The target is a DUF1127 domain-containing protein from Rhodobacterales. Its binding site is a mostly helical surface that mixes hydrophobic side chains with polar and charged ones.

Target sequence: MAAAHQISAVSVASPAGILDALMVKFTRYRMYRKTVSELSALSGHDLADLGLHRSEIQRVAYQAAYENN

Starting binder, a nanobody (VHH): EVQLVESGGGLVQAGGSLRLSCAASGFTGDFFNPYWYRQAPGKQRVVVASIIAPLYAIYSNSVKGRFTISRDNAKNTVYLQMNSLKPEDTAVYYCARNGFGRGGSVTHWGQGTQVTVSS

Predicted complex (target, then binder):
């Protein structure tokens, strides 16, 4: 029975693998948005204590969500 | 009622180490976005460390490389490992939690633990 000639079946990620990849993307995006929201709520003094300016919030949030996971 | 209790402070010689703990109780969920603040005598309370994302910690320049923040979610506890301590690290250290989704920066404070670093 197995007409397993189809390279697309071998080269295409399984449905479970596709769902996992989508969940990782969604989780990272949610983490990014949450981190932006959290850092944006800090006072300018709290940001400065951490060595941050408000202009860096998006960059740091991106690093936290995407580059160190 | 949410409570944060700091412990682990004490007197230590310069160059020494201490580990502070912050036990959280009254929470029904994970301990999110913990902050460590300190207040030196005669000075305002300042942020020294935070976990701003599950695997991402950030530090003030004055403690970067010497202090490490971590947490144990199973115990609802946050730690601050303080190495290479200096006399200027002398302060009351506070554990804090940001008021998630409320528009304020910090909504919960502990009582503080004194750290004294002698030269």
């Amino acid at each position: 029975m197995a007409a397993a000639h189809q390279i697309s079946a071998v080269s295409v990620a399984s449905p479970a693998g596709i769902l996992d990849a989508l969940m990782v993307k969604f989780t990272r995006y949610r983490m990014y948005r949450k981190t932006v929201s959290e850092l944006s709520a800090l006072s300018g003094h709290d940001l400065a204590d951490l060595g941050l300016h408000r202009s860096e919030i998006q960059r740091v949030a991106y690093q936290a969500a995407y580059e160190n996971n | 009622e949410v409570q944060l209790v700091e412990s682990g402070g004490g007197l230590v010689q310069a160059g020494g180490s201490l580990r502070l703990s912050c036990a959280a109780s009254g929470f029904t969920g994970d301990f999110f976005n913990p902050y460590w603040y300190r207040q030196a005598p005669g000075k305002q309370r300042v942020v020294v460390a935070s976990i701003i994302a599950p695997l991402y910690a950030i530090y003030s320049n004055s403690v970067k490389g010497r202090f490490t923040i971590s947490r144990d979610n199973a115990k609802n506890t946050v730690y601050l490992q303080m190495n290479s301590l200096k006399p200027e690290d002398t302060a009351v250290y506070y554990c804090a939690r940001n008021g998630f989704g409320r528009g304020g920066s910090v909504t919960h404070w502990g009582q503080g633990t004194q750290v004294t670093v002698s030269s």

All structures and binding outcomes described here come from computation, and none from measurement. Residues are numbered sequentially along each chain, not by an antibody scheme. Each trial modifies the current lead, initially the starting nanobody, and is compared with it.

Trial 1 makes three replacements in the binder's CDR3 loop: glycine 99 to alanine, phenylalanine 100 to tyrosine and glycine 104 to aspartate. Gly99 has no stable contact, while Phe100 grazes target Lys34 and Glu38, and Gly104 grazes target Ala41. The prediction flags little or no change in affinity, and the current lead stands. Tyr100 packs against target Lys34 and Glu38, while Ala99 and Asp104 hold no steady contact, so the added packing brings no evident net benefit.

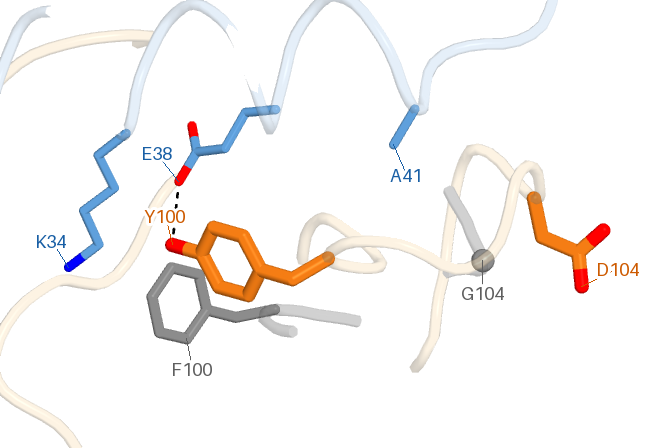
Phenylalanine 100 to tyrosine and glycine 104 to aspartate, with old side chains gray, new ones orange, and target Lys34, Glu38 and Ala41 blue. Here and below, any dashes link polar atoms that lie close in one sampled model; the description keeps to bonds found in a majority of the models.

Trial 2 changes tyrosine 35 to valine in CDR1, alanine 53 to glycine in CDR2, and phenylalanine 100 to tyrosine. Tyr35 rests on target Leu42 and Ala53 on target Met31 and Ala64, while Phe100 is peripheral. If these replacements are applied, binding is expected to drop sharply. The variant cannot be placed reliably on the target, though shrinking two packing side chains plausibly removes hydrophobic support.

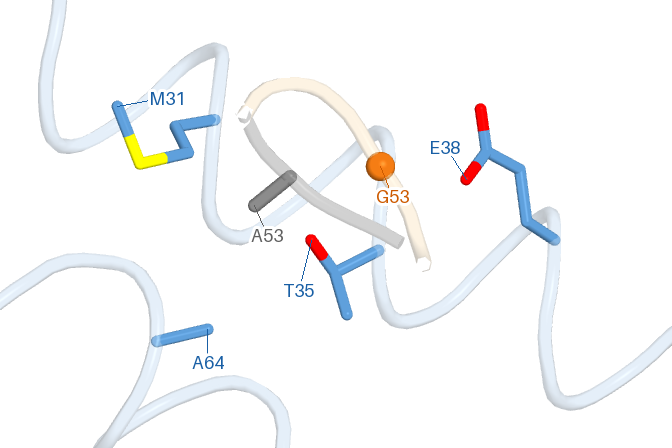
Alanine 53 to glycine, with target Met31, Thr35, Glu38 and Ala64.

Trial 3 changes leucine 55 to isoleucine and tyrosine 56 to tryptophan in CDR2. Leu55 brushes target Asn68 and Asn69; Tyr56 lies against target Val60, Gln63, Ala64 and Asn68 and hydrogen-bonds to Gln63. Per the model, binding moves downward. No dependable bound structure emerges, but tryptophan is bulkier and lacks tyrosine's hydroxyl, so it may fit this helix less well.

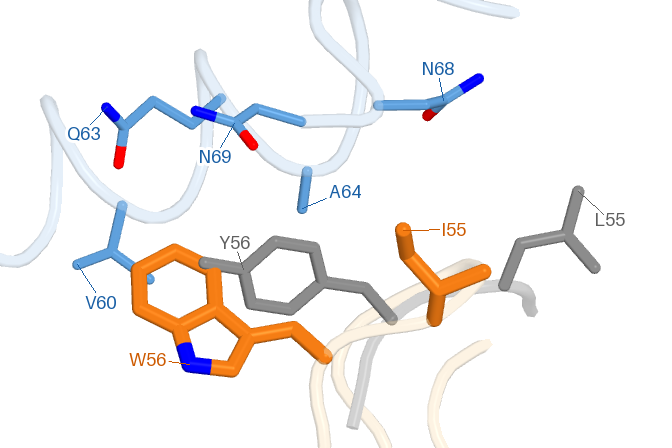
Tyrosine 56 to tryptophan and leucine 55 to isoleucine, with target Val60, Gln63, Ala64, Asn68 and Asn69.

Trial 4 changes isoleucine 52 to aspartate in CDR2 and serine 105 to lysine in CDR3. Ile52 packs against target Thr35 and Leu39, with a backbone hydrogen bond to Thr35; Ser105 skims target Ala41. The computed affinity shows a large decline from the current lead. The binding geometry is uncertain, but burying a charge beside a leucine is a likely cost.

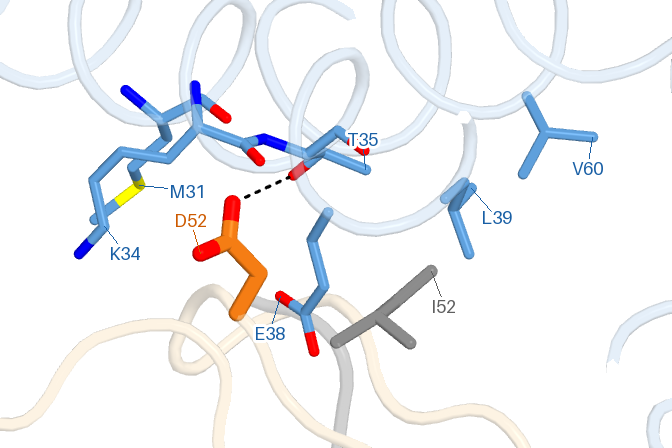
Isoleucine 52 to aspartate, with target Met31, Thr35, Glu38, Leu39 and Val60.

Trial 5 changes proline 54 to asparagine, asparagine 98 to serine and serine 105 to aspartate. Pro54 contacts target Met31, Asn98 hydrogen-bonds to target Glu38, and Ser105 is marginal. With these replacements, predicted affinity falls. The new contacts are unresolved; serine may be too short to reach the glutamate, and losing proline may loosen CDR2.

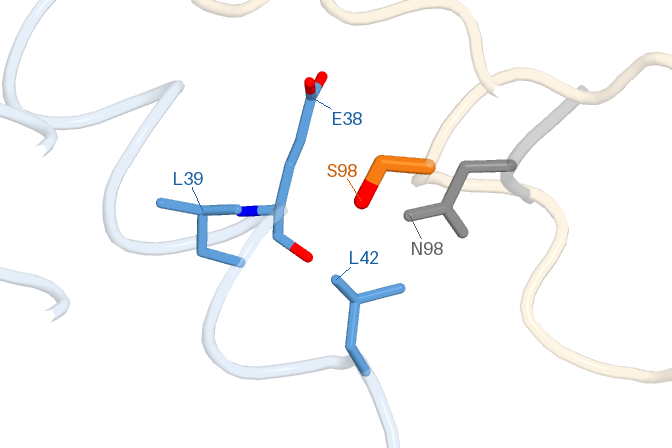
Asparagine 98 to serine, with target Glu38, Leu39 and Leu42.

Trial 6 changes isoleucine 52 to leucine and isoleucine 58 to leucine in CDR2. Ile52 sits on target Thr35 and Leu39, and Ile58 on target Leu50. The prediction flags a large affinity gain, and this variant becomes the current lead. Binder Leu52 loses the backbone hydrogen bond but extends its packing to target Ala64, while binder Leu58 reaches both Leu50 and Leu52 of the target. Binder Asn33 gains a hydrogen bond to target Thr35, whereas Val46 loses its packing and Val47 its backbone bond with target Asp49, and Pro54 eases off target Met31. Leucine branches farther from the backbone than isoleucine, which may suit this hydrophobic patch, although neither replacement is tested alone.

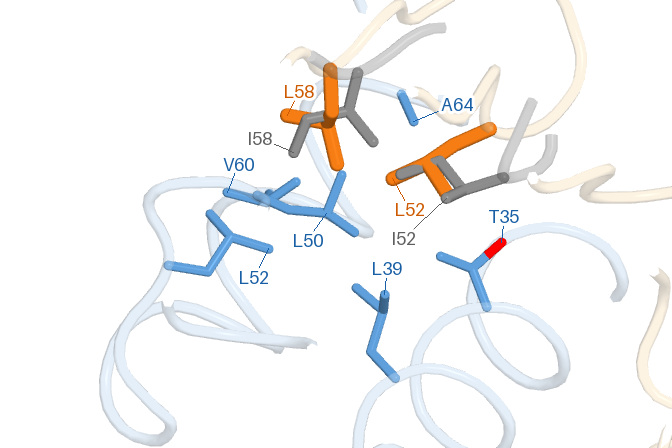
Isoleucines 52 and 58 to leucine, with target Thr35, Leu39, Leu50, Leu52, Val60 and Ala64.

Trial 7 changes binder leucine 52 to phenylalanine, proline 54 to leucine and glycine 101 to leucine. Leu52 contacts target Thr35, Leu39 and Ala64; Pro54 only grazes target Met31, Ala64 and Ala65, as Gly101 does target Ser37. If these replacements are made, modelled binding goes down steeply. Phe52 misses target Ala64, which binder Ala53 now meets; Leu54 rests on target Met31, and Leu101 finds no stable partner. Binder Asn33 loses its bond to target Thr35, suggesting that the added bulk shifts the interface.

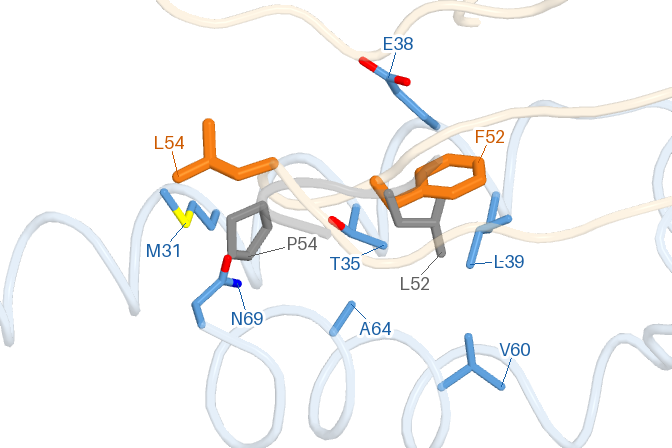
Leucine 52 to phenylalanine and proline 54 to leucine, with target Met31, Thr35, Leu39 and Ala64.

Trial 8 changes phenylalanine 32 to valine and asparagine 33 to aspartate in CDR1, plus tyrosine 56 to phenylalanine. Phe32 brushes target Lys34, Asn33 hydrogen-bonds to target Thr35 and Glu38, and Tyr56 to target Gln63. Per the model, binding moves far below the current lead. Val32 packs against target Glu38, but Asp33 scarcely reaches it, and the hydrogen bond that binder Tyr35 makes to it in the current lead disappears. Phe56 keeps its packing without the hydrogen bond. Repulsion between aspartate and glutamate probably contributes.

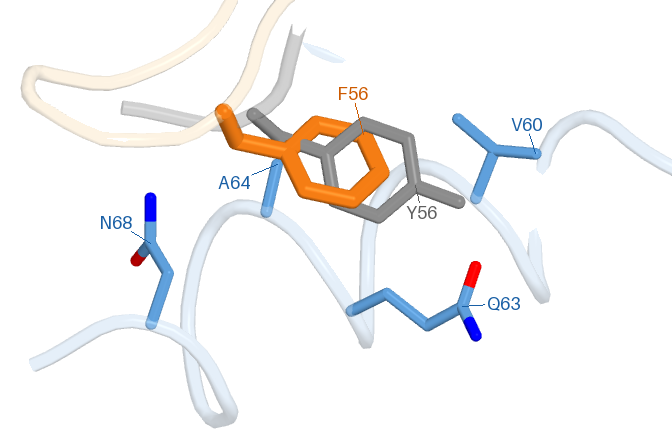
Tyrosine 56 to phenylalanine, with target Val60, Gln63, Ala64 and Asn68.

Trial 9 changes asparagine 33 to serine and glycine 103 to isoleucine. Asn33 bridges target Thr35 and Glu38, while Gly103 skims target Ser37 and Ala41. The affinity estimate shows a large decline. Ser33 still hydrogen-bonds to target Glu38 but not Thr35, binder Tyr35 loses its bond to that glutamate, and Ile103 makes no lasting contact. Serine may be too short to sustain the whole polar network.

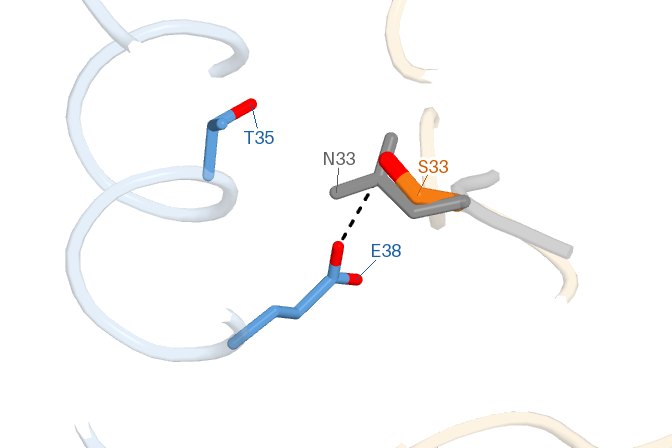
Asparagine 33 to serine, with target Thr35 and Glu38.

Trial 10 changes asparagine 33 to arginine, tyrosine 59 to glycine and asparagine 98 to serine. Both asparagines contact target Glu38, and Tyr59 lightly touches target Asp49 and Leu50. With these replacements, predicted affinity falls sharply. The model settles on no reliable complex. Arginine could in principle pair with glutamate but may be too long here, and glycine may destabilize the end of CDR2.

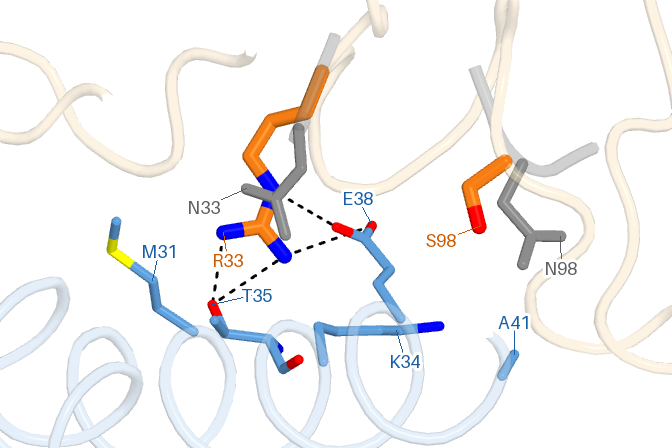
Asparagine 33 to arginine and asparagine 98 to serine, with target Lys34, Thr35 and Glu38.

Trial 11 changes phenylalanine 32 to tyrosine, alanine 53 to tryptophan and phenylalanine 100 to tyrosine. In the current lead, Phe32 grazes target Lys34, Ala53 only brushes target Met31, Ala64 and Ala65, and Phe100 has no stable contact. The prediction flags an affinity gain, and all three replacements pass into the current lead. Trp53 spreads across target Thr27, Arg28, Met31 and Ala65, while Tyr32 stays marginal and Tyr100 unengaged. The broad indole ring is the likeliest contributor, though its effect is not isolated.

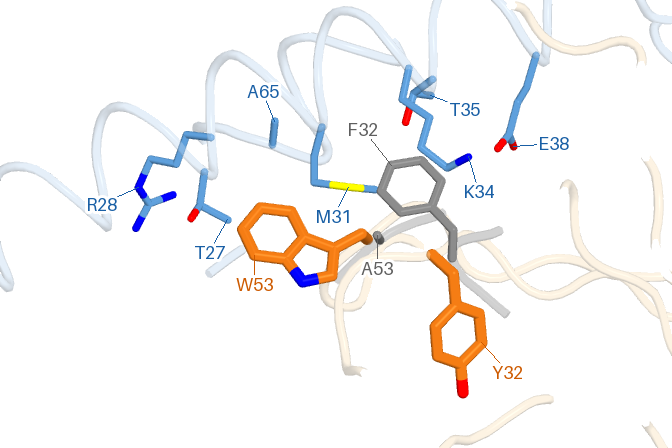
Alanine 53 to tryptophan and phenylalanine 32 to tyrosine, with target Thr27, Arg28, Met31, Lys34 and Ala65.

Trial 12 changes tryptophan 53 to tyrosine, tyrosine 56 to leucine and tyrosine 59 to lysine. Trp53 covers the patch around target Met31, Tyr56 the patch around target Gln63, and Tyr59 is peripheral. If these replacements are applied, binding is expected to weaken greatly. Tyr53 misses target Ala65, Leu56 retains only packing with target Gln63 and Ala64, and Lys59 stays peripheral. Binder Leu52 also loses target Leu39. The smaller side chains at 53 and 56 probably cover too little surface.

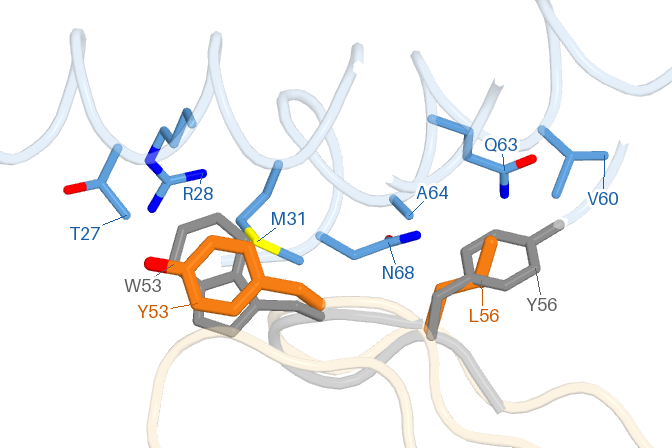
Tryptophan 53 to tyrosine and tyrosine 56 to leucine, with target Thr27, Arg28, Met31, Val60, Gln63 and Ala64.

Trial 13 changes asparagine 33 to methionine, tyrosine 35 to histidine and tyrosine 59 to methionine. Asn33 and Tyr35 both hydrogen-bond to target Glu38, while Tyr59 skims target Asp49 and Leu50. Per the model, binding moves downward. Met33 packs against target Glu38 and Leu39 without hydrogen bonds, His35 merely grazes target Leu42, and Met59 remains marginal. The new packing apparently does not repay the lost polar contacts.

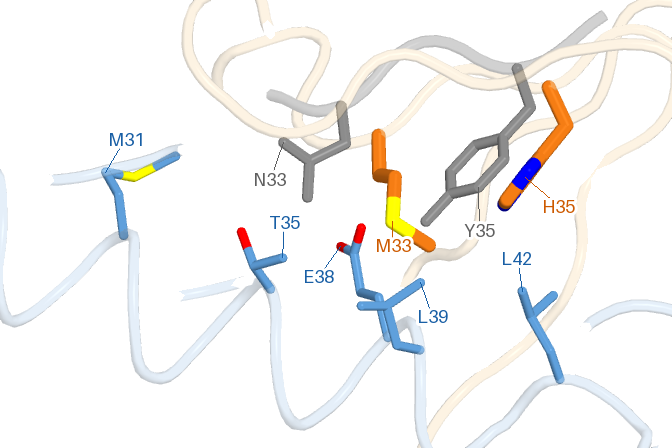
Asparagine 33 to methionine and tyrosine 35 to histidine, with target Thr35, Glu38, Leu39 and Leu42.

Trial 14 changes asparagine 33 to glutamine and tyrosine 35 to histidine, altering the same partners of target Glu38. The computed affinity registers a large decline from the current lead. Gln33 keeps the hydrogen bond to target Thr35 but only packs against Glu38, and His35 has no steady contact. Lost bonds to the glutamate are again a likely cause, though the contacts do not explain why this variant fares worse than the preceding one.

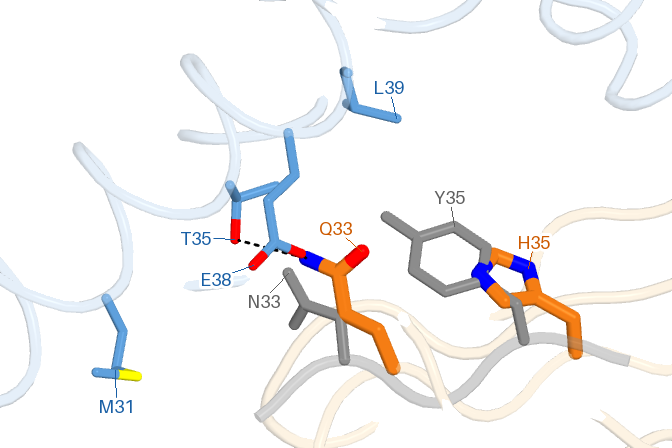
Asparagine 33 to glutamine and tyrosine 35 to histidine, with target Met31, Thr35, Glu38 and Leu39.

Trial 15 changes tyrosine 35 to lysine and glycine 99 to alanine. Tyr35 bonds to target Glu38, and in the current lead Gly99 makes a backbone hydrogen bond to target Lys34. With these replacements, modelled affinity falls. Lys35 lies against target Leu42 instead of forming a salt bridge with Glu38, and Ala99 is unengaged. Either lost hydrogen bond could account for the decline.

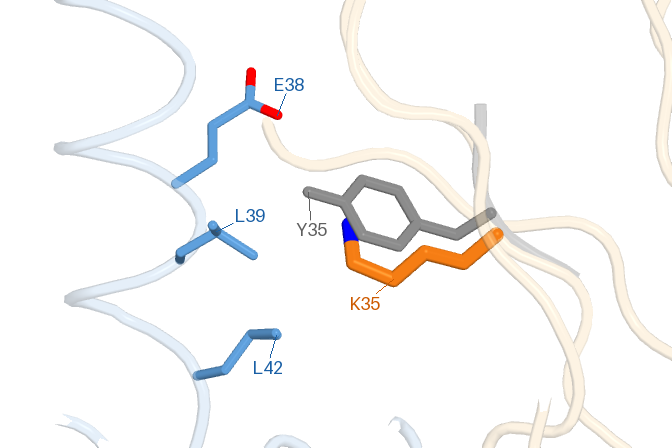
Tyrosine 35 to lysine, with target Glu38, Leu39 and Leu42.

Trial 16 changes serine 50 to phenylalanine, tryptophan 53 to leucine and tyrosine 59 to valine in CDR2. Binder Ser50 and Tyr59 brush target Leu50, while Trp53 spans target Thr27, Arg28, Met31 and Ala65. The prediction flags a large affinity loss. Phe50 packs against target Leu39, Leu50 and Leu52, and Val59 stays marginal, but Leu53 keeps only target Met31, and binder Tyr56 loses its bond to target Gln63. Contacts gained here and elsewhere seem unable to offset these losses.

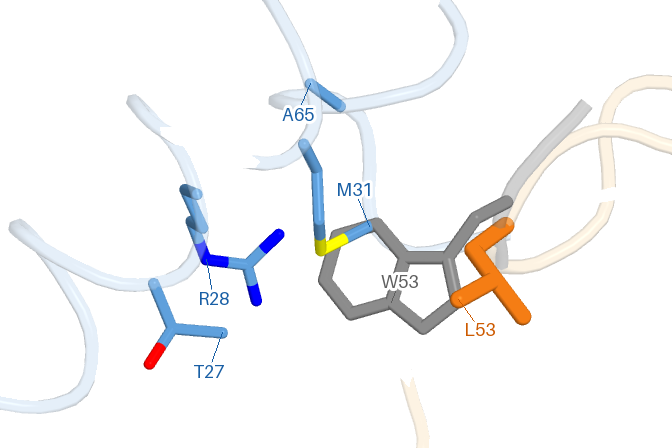
Tryptophan 53 to leucine, with target Thr27, Arg28, Met31 and Ala65.

Trial 17 changes binder leucine 52 to isoleucine and glycine 104 to leucine. Leu52 contacts target Thr35, Leu39 and Ala64, and Gly104 skims target Ser37, Glu38 and Ala41. If these replacements are made, binding is predicted to go down. Ile52 no longer packs against target Leu39, and Leu104 only grazes target Ala41. This agrees with trial 6 in suggesting a preference for leucine's shape at 52, although losing the CDR3 glycine may also matter.

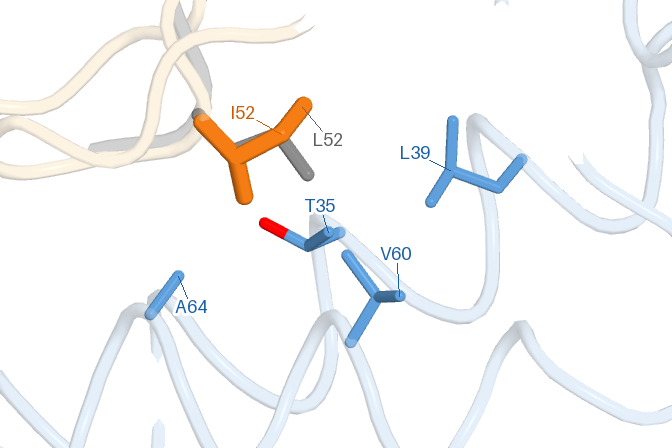
Leucine 52 to isoleucine, with target Thr35, Leu39, Val60 and Ala64.

The best design overall is the trial 11 variant, which differs from the start by Tyr32, Leu52, Trp53, Leu58 and Tyr100. Its interface is modelled with confidence, and its predicted binding is far better than that of the starting nanobody.

Final sequence: EVQLVESGGGLVQAGGSLRLSCAASGFTGDFYNPYWYRQAPGKQRVVVASILWPLYALYSNSVKGRFTISRDNAKNTVYLQMNSLKPEDTAVYYCARNGYGRGGSVTHWGQGTQVTVSS

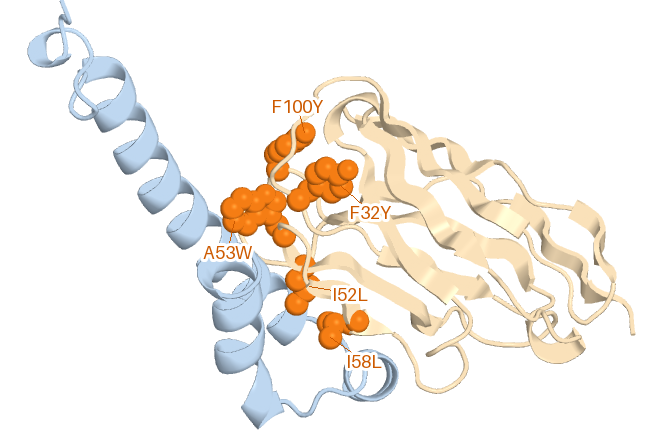
The whole final complex, with the target pale blue, the binder pale orange and the side chains that differ from the start as orange spheres.

Against this target, the predictions favor a hydrophobic and aromatic CDR2, with the caveat that every trial combines replacements. Binder position 52 suits a leucine against target Thr35, Leu39 and Ala64, and position 58 a leucine against target Leu50 and Leu52. Position 53 suits a broad tryptophan ring over the target's Met31 patch, and position 56 a tyrosine that both packs and hydrogen-bonds at target Gln63. The predictions also favor neutral hydrogen-bond donors of matching reach around target Glu38, namely binder Asn33, which also bonds to target Thr35, and binder Tyr35. Support comes from binder Phe31 on target Thr27 and Met31, framework Val47 on target Asp46 and Leu50, Asn98 on target Glu38, and the Gly99 backbone at target Lys34.

The predictions disfavor variants with a charge or an aromatic ring at binder position 52, smaller side chains at 53, or any of the tested substitutes for Asn33, Tyr35 and Tyr56. They offer no support for bulky side chains at binder positions 101, 103 and 104, where these find no firm contact with the target.